The binder covers a patch of CsgE, a curli assembly and transport component from Salmonella typhi, where strands, loops and a helix meet. Aromatic side chains run across this surface, with charged and polar ones among them. The binder is a helical minibinder of 69 residues.

Target sequence: NEVEVEVPGLLTDHTVSSIGHEFYRAFSDKWESEYTGNLTINERPSARWGSWITITVNQDVIFQTFLFPMKRDFEKTVVFALAQTEEALNRRQIDQTLLSTSDLARDEF

Starting binder: MEEEFEELYRERMAGAGEEDREKLEAAREIFLEALRRYKAAGGDKKAAEPFEDEMKQLIEILELSLAAQ

The two are predicted to dock like this:
């Protein structure tokens, strides 16, 4: 059967402007992931540059972008954010598995 | 495209206050990450396309911001 309920796991809305809240709502409506941890959507608004959006896990920024005030590519931005956040979470899970051995080996230097 | 972005970035930074500087630095960080991901796609055009689009969008945003001033 199809998914009965799409519940964003632990999405926390730290946006403050109307366009930021729109981003959060659109993101959360489409967010479908097995990730059960806390994702926080943060905003630093600016009238001139648009809002600087960051998506964080445990204070680590895993995705960032700008919401420009004219919103001409708003839906495209949301879709890109969804894809990149899921990809970043997948990489983070792999990295966490590797980090469970206490570090990543680096000997290029 | 990288040269075009850097020229726009430099122009905006020259007149930027502290708040604008922080946002310009974030835009550059996003651009450089997209460039790395584009190059890392290794010729896989489908994998590279979203990052190429991101770079183009950042250039357009900086252009529009300059024009709006």
């Amino acid at each position: 059967n199809e998914v009965e309920v799409e519940v964003p796991g632990l999405l926390t809305d730290h946006t403050v402007s109307s366009i930021g809240h729109e981003f959060y709502r659109a993101f959360s409506d489409k967010w479908e992931s097995e990730y059960t941890g806390n994702l926080t959507i943060n905003e630093r608004p600016s009238a001139r540059w648009g809002s600087w959006i960051t998506i964080t896990v445990n204070q680590d920024v895993i995705f960032q972008t700008f919401l420009f005030p004219m919103k001409r590519d708003f839906e495209k931005t949301v879709v890109f954010a969804l894809a990149q956040t899921e990809e970043a979470l997948n990489r983070r899970q792999i990295d966490q598995t590797l980090l469970s051995t206490s570090d990543l080996a680096r000997d290029e230097f | 495209m990288e040269e075009e972005f850097e020229e726009l970035y430099r122009e905006r930074m020259a007149g930027a206050g502290e708040e604008d500087r922080e946002k310009l630095e974030a835009a550059r960080e996003i651009f450089l990450e997209a460039l790395r991901r584009y190059k890392a796609a290794g010729g896989d055009k489908k994998a590279a396309e979203p990052f190429e689009d991101e770079m183009k969008q950042l250039i357009e945003i900086l252009e529009l911001s300059l024009a709006a001033q």

At the start, the binder's second helix lies across the target's Trp49, Trp52 and Phe66, while its third helix reaches Phe68 and Phe80. Every structure and every change in binding described here is predicted, not measured. Each variant is made from the running best and compared with it.

## Position 68

What does methionine in place of Ala68, in the binder's tail, do? The variant scores far below the starting design. Alanine has no steady contact with the target, yet with methionine the binder cannot be placed reliably. The contacts don't explain why.

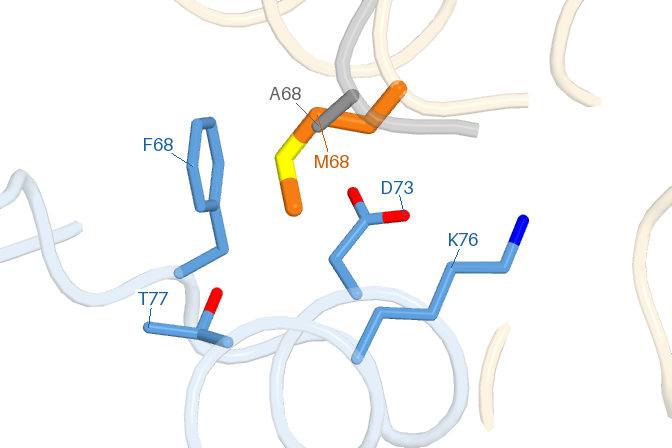
Methionine (orange) in place of Ala68 (gray), with the old binder overlaid on the new pose and target Phe68, Asp73, Lys76 and Thr77 in blue. Throughout, dashed lines are the polar contacts of just the one model drawn; only those that persist from model to model count as bonds in the text.

## Positions 30, 37 and 50

What about serine in place of Ile30 and glutamate in place of Arg37 on the second helix, plus phenylalanine in place of Pro50 on the third? The modelled interaction gets much weaker, and no dependable pose emerges. Previously, Ile30 rests on target Gln64, Thr65 and Phe66, Arg37 forms a salt bridge with target Glu87, and Pro50 meets target Phe80. Lost hydrophobic surface, reversed charge or added bulk could each be responsible.

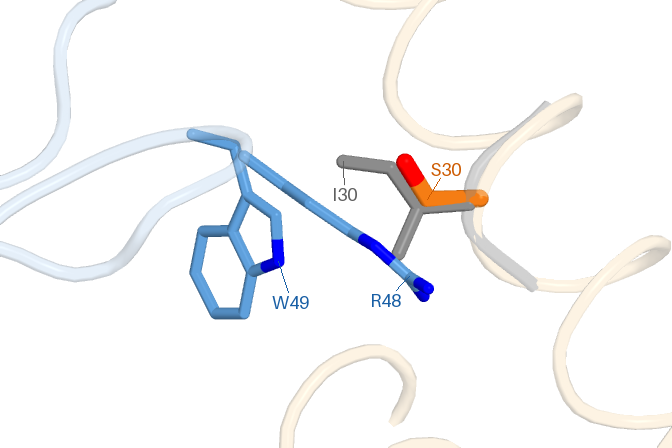
Serine in place of Ile30, old binder overlaid on the new pose, with target Arg48 and Trp49.

## Position 26

How does the second helix take phenylalanine in place of Ala26? This variant falls far below the running best, with its placement uncertain. Alanine sits against target Trp52 and Phe66, probably in a space that fits a methyl group but not a ring.

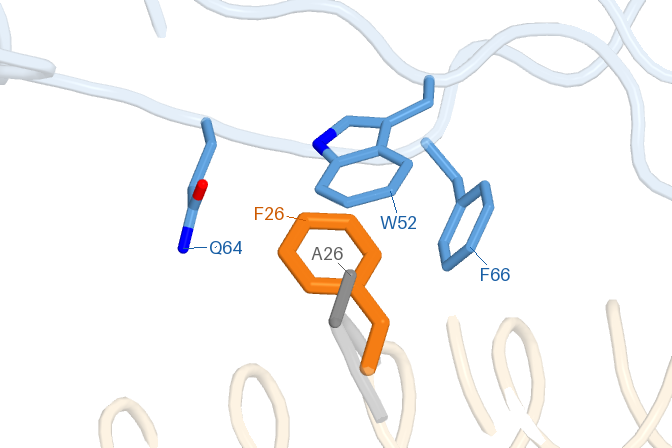
Phenylalanine in place of Ala26, with target Trp52, Gln64 and Phe66.

## Position 29

Does arginine in place of Glu29, on the same helix, make a difference? It scores about level and is not kept. Glutamate's hydrogen bond to target Gln64 gives way to a glancing contact with Trp52. The pose shifts and other contacts appear, including a salt bridge from binder Asp53 to target Lys76, which may offset the loss.

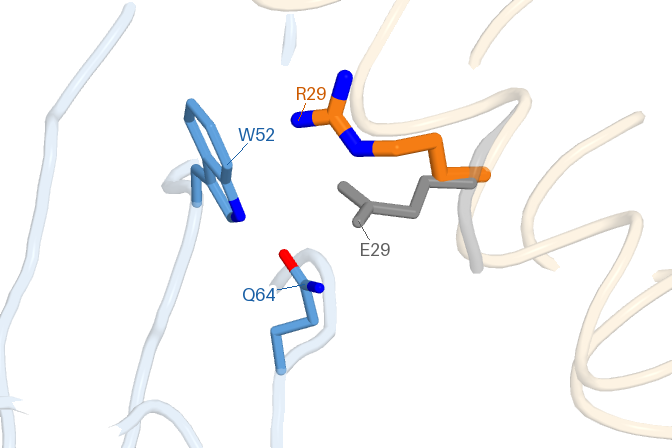
Arginine in place of Glu29, with target Trp52 and Gln64.

## Positions 19, 24 and 61

What happens with methionine in place of Glu19, phenylalanine in place of Leu24 and lysine in place of Ile61? The modelled interaction weakens sharply, leaving no trustworthy pose. On the second helix, the original Glu19 grazes target Pro45 and Leu24 leans on target Trp49; on the third, Ile61 brushes target Phe68. Crowding the tryptophan or putting charge beside an aromatic surface might hurt, but the effects cannot be separated.

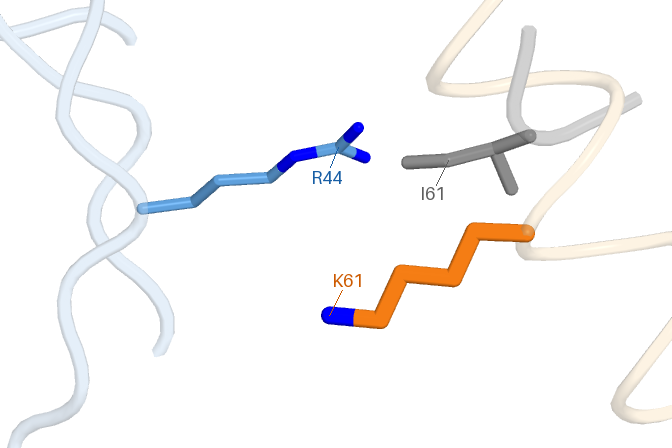
Lysine in place of Ile61, old binder overlaid on the new pose, with target Arg44.

## Position 30

What does serine in place of Ile30 do alone? It scores far below the running best, again without a reliable pose, so this mutation is enough for a large loss. A small polar side chain probably cannot replace isoleucine's hydrophobic cover over the target strand from Gln64 to Phe66.

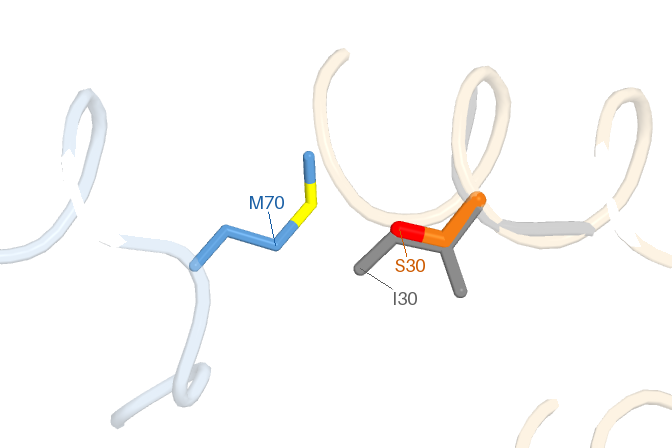
Serine in place of Ile30, old binder overlaid on the new pose, with target Met70.

## Position 12

How does tyrosine in place of Arg12 fare on the first helix? The modelled interaction becomes far weaker, and the binder's position is uncertain. Arginine lies against target Trp49. Its flexible, positively charged side chain may suit that ring in a way that a stiffer, neutral tyrosine does not.

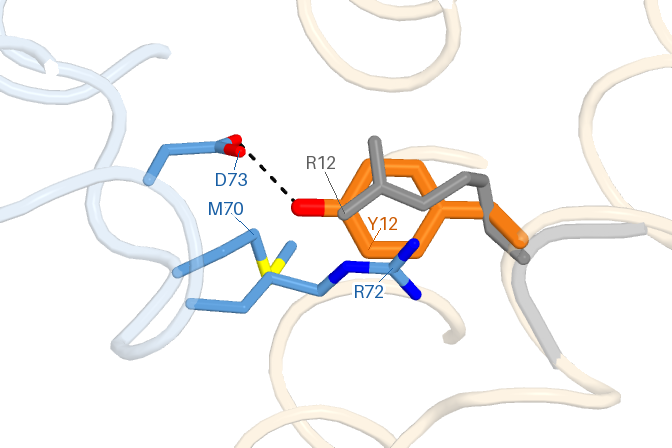
Tyrosine in place of Arg12, old binder overlaid on the new pose, with target Met70, Arg72 and Asp73.

## Position 62

And alanine in place of Leu62, on the third helix? The modelled interaction is essentially unchanged, so leucine stays. Alanine only skims target Trp49, where leucine makes fuller contact. The pose adjusts, perhaps in compensation: binder Lys23 meets target Trp52, and binder Arg37 hydrogen-bonds to target Gln84.

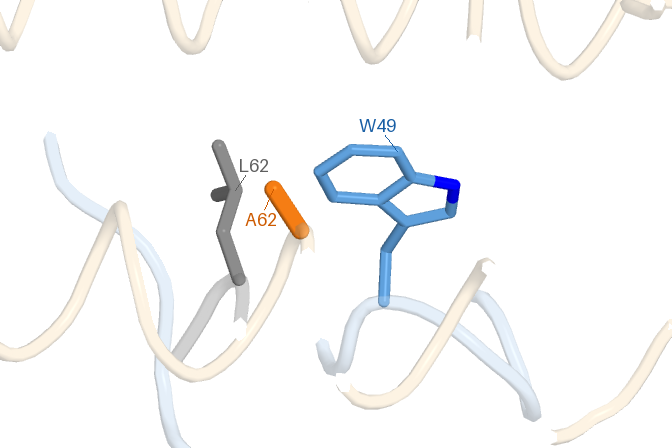
Alanine in place of Leu62, with target Trp49.

## Position 50

What follows from lysine in place of Pro50? The variant scores far below the running best and has no convincing pose. Proline, on the third helix, sits against target Phe80, and its compact nonpolar ring likely suits that spot better than a long, charged chain.

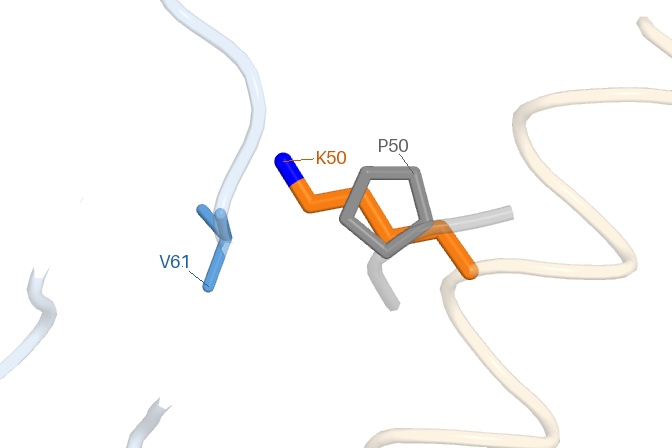
Lysine in place of Pro50, old binder overlaid on the new pose, with target Val61.

## Positions 23, 29 and 65

What of methionine in place of Lys23, arginine in place of Glu29 and alanine in place of Ser65? The modelled interaction gets stronger, and all three mutations enter the running best.

On the second helix, lysine touches target Ser46, Trp49 and Phe66; in a shifted pose, methionine lies against Arg44, Trp49, Trp52 and Phe66. An uncharged chain plausibly suits these rings and the positive arginine. In the tail, Ala65 settles onto target Trp49, which serine only grazes. Binder Arg29 makes faint contact and changed little alone, which points toward the other mutations without isolating either.

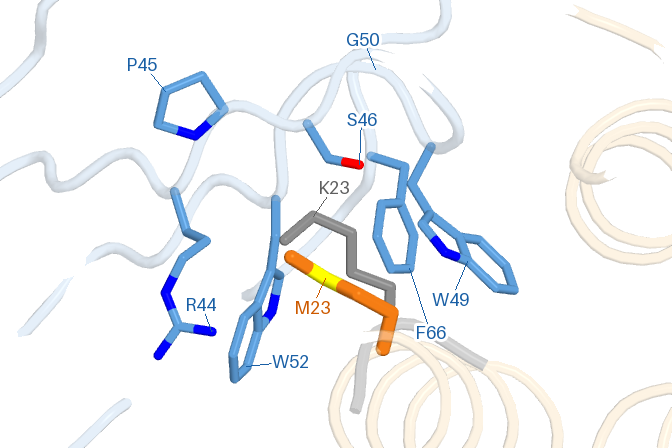
Methionine in place of Lys23, with target residues including Arg44, Trp49, Trp52 and Phe66.

## Position 67

Does proline in place of Ala67 matter in the tail? It scores slightly above the running best and is carried forward. Neither residue holds a steady target contact, though binder Leu64 now reaches target Lys71. Proline may stiffen the tail, but the contacts offer no direct explanation.

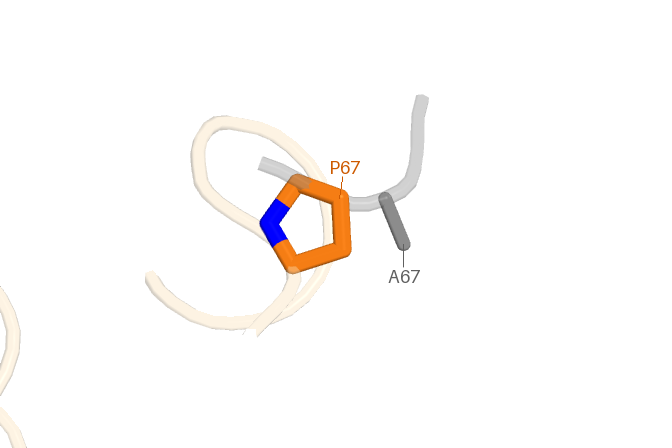
Proline in place of Ala67, old binder overlaid on the new pose, with no target residue near enough to draw.

## Position 23

What does phenylalanine in place of Met23 bring? The modelled interaction strengthens, making this the running best. The ring keeps methionine's contacts with target Arg44, Trp49, Trp52 and Phe66 and adds Pro45 and Ser46. A broad aromatic side chain seems to fill this site more completely. Binder Arg12 and Asp20 also come to rest on target Trp49, although some packing by the third helix and tail is lost.

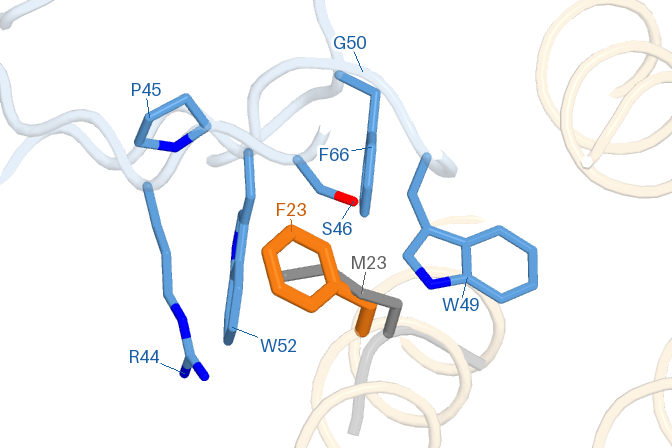
Phenylalanine in place of Met23, with target residues including Arg44, Pro45, Ser46, Trp49, Trp52 and Phe66.

## Positions 27, 54 and 67

How do methionine in place of Ala27, glutamine in place of Glu54 and alanine in place of Pro67 combine? They score about even with the running best, and none is kept. On the second helix, methionine adds target Trp49 to alanine's contact with Phe66. On the third, glutamine lies against target Phe80 but lacks glutamate's hydrogen bond to Thr65. The tail loses proline's light touch on target Arg48. Gains and losses may cancel.

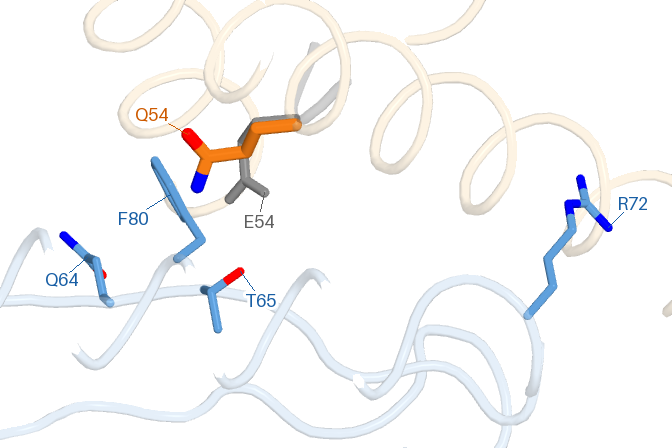
Glutamine in place of Glu54, with target Gln64, Thr65, Arg72 and Phe80.

## Position 63

What is the effect of lysine in place of Glu63, on the third helix? The modelled interaction gets weaker. Neither side chain steadily touches the target, so the cause is probably indirect. Binder Leu62 leaves target Trp49, and the backbone hydrogen bond to target Arg48 moves from binder Leu66 to Ala65, suggesting that the reversed charge rearranges the tail.

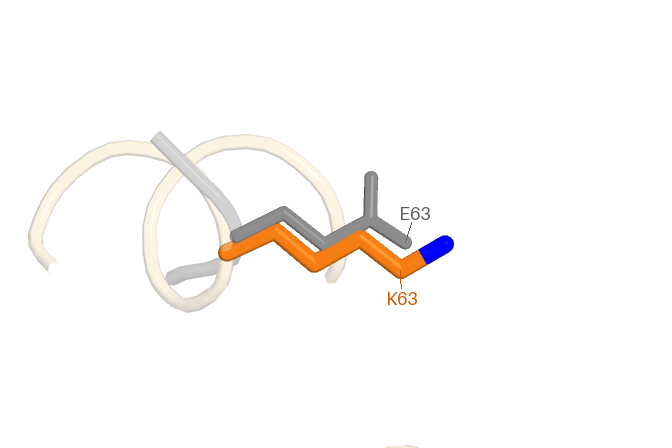
Lysine in place of Glu63, with no target residue near enough to draw.

## Position 65

How does the tail respond to glutamate in place of Ala65? The variant scores below the running best. Alanine nestles against target Trp49, whereas glutamate finds no steady partner, perhaps because its charge favors water. Binder Ala26 and Ile30 also lose contact with target Phe66.

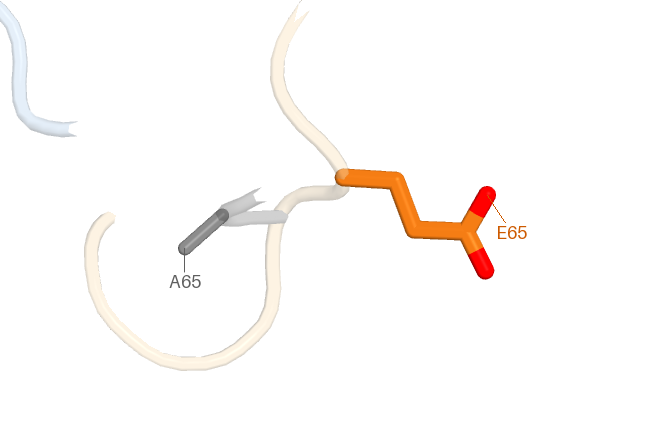
Glutamate in place of Ala65, old binder overlaid on the new pose, with no target residue near enough to draw.

## Position 66

What about proline in place of the binder's Leu66? It scores above the running best and is adopted. The backbone hydrogen bond to target Arg48 survives, and proline also presses against that residue. Its restricted backbone may hold the tail in a shape suited to this target loop.

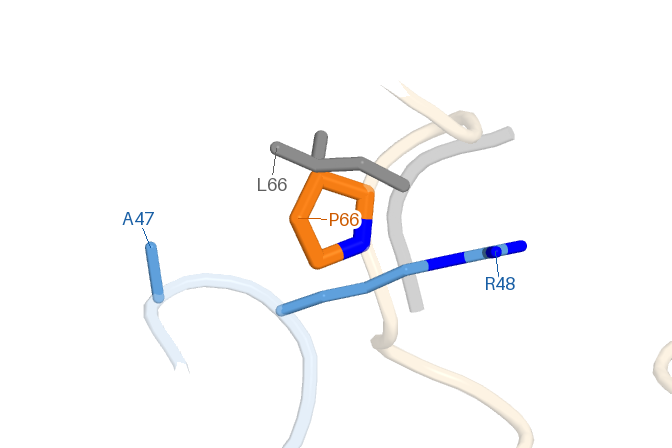
Proline in place of Leu66, with target Ala47 and Arg48.

## Position 53

What changes with glutamate in place of Asp53, on the third helix? The modelled interaction weakens. The longer acid swaps a salt bridge with target Lys76 for one with Arg72. Binder Ile61 also loses its packing against target Phe66, as does binder Pro66 against target Arg48, so the new pairing may pull the interface out of line.

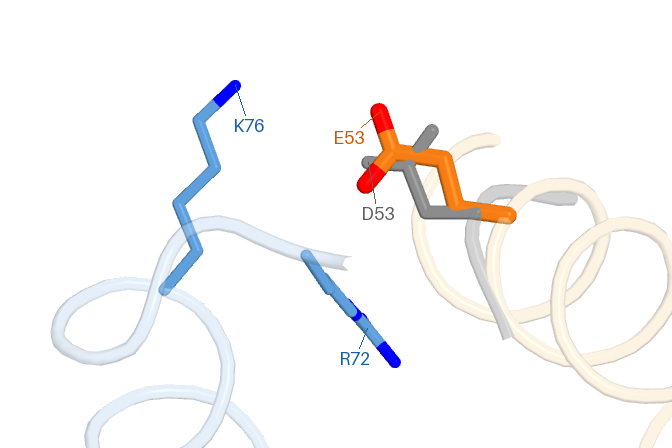
Glutamate in place of Asp53, with target Arg72 and Lys76.

## Position 20

How does glutamate in place of Asp20 fare on the second helix? It scores far below the running best. Both acids form a salt bridge with target Arg48 and lie against Trp49, but only aspartate hydrogen-bonds to that tryptophan. Binder Arg12 also slips off target Trp49, and binder Ala27 off target Phe66. The extra methylene appears to upset a close geometric fit.

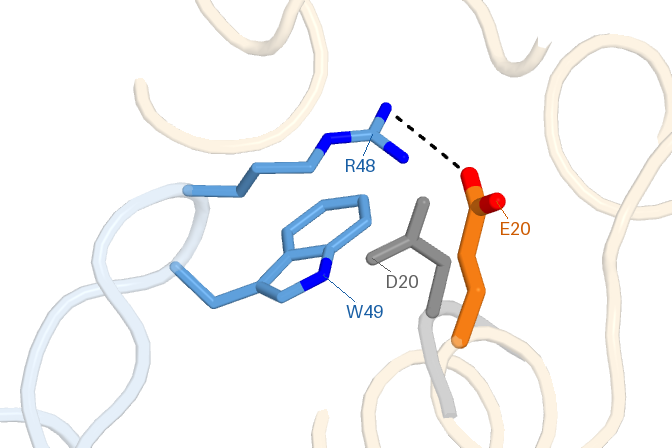
Glutamate in place of Asp20, with target Arg48 and Trp49.

## Position 57

What does lysine in place of Gln57 do on the third helix? The modelled interaction gets stronger, and the mutation is kept. Glutamine scarcely reaches target Asp73 and Thr77. Lysine hydrogen-bonds to target Thr65, Thr77 and the backbone of Phe66, and lies along Phe68. It seems to use both its parts, the amino tip for polar partners and the hydrocarbon stem for the ring.

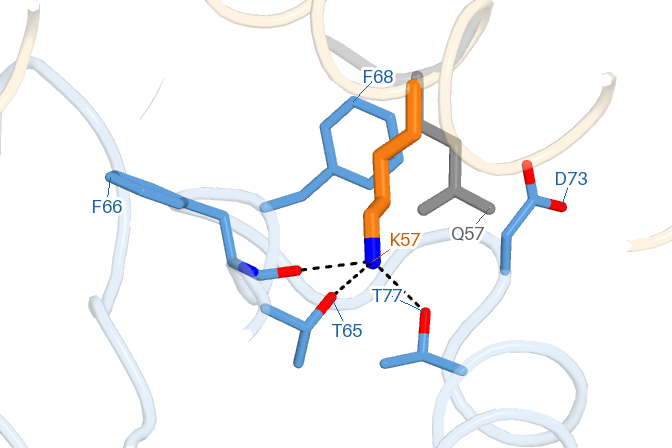
Lysine in place of Gln57, with target Thr65, Phe66, Phe68, Asp73 and Thr77.

## What CsgE wants from a binder

That variant is the overall best, and its modelled interaction is far stronger than the starting design's, with a confidently predicted interface. It carries Phe23, Arg29, Lys57, Ala65, Pro66 and Pro67.

Final binder: MEEEFEELYRERMAGAGEEDREFLEAARRIFLEALRRYKAAGGDKKAAEPFEDEMKKLIEILELAPPAQ

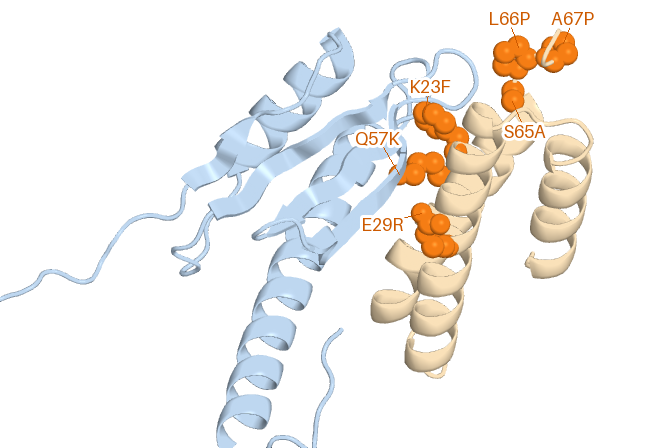
The whole final complex, with the target pale blue, the binder pale orange and side chains that differ from the start as orange spheres.

The predictions favor a closely fitted nonpolar face over the target's Trp49, Trp52 and Phe66. On the binder, that means an aromatic ring at position 23, a small side chain at 26 and a hydrophobic one such as isoleucine at 30. Binder Arg12 and Ala65 help surround target Trp49, while compact Pro50 meets target Phe80. Proline is favored in the tail at 66, and slightly at 67.

Among polar contacts, the predictions favor reach as well as charge: short aspartates at binder positions 20 and 53, facing target Arg48 and Lys76 respectively, and a long lysine at 57 to span the target's strand and helix. Binder positions 29 and 62 appear more tolerant.

The changes to avoid in the binder, by these predictions, are bulk at 26, a small polar residue at 30, tyrosine at 12, lysine at 50, longer acids at 20 and 53, and glutamate at 65. Lysine at 63 and methionine at 68 are disfavored too, so a position without a steady target contact is not necessarily free to change.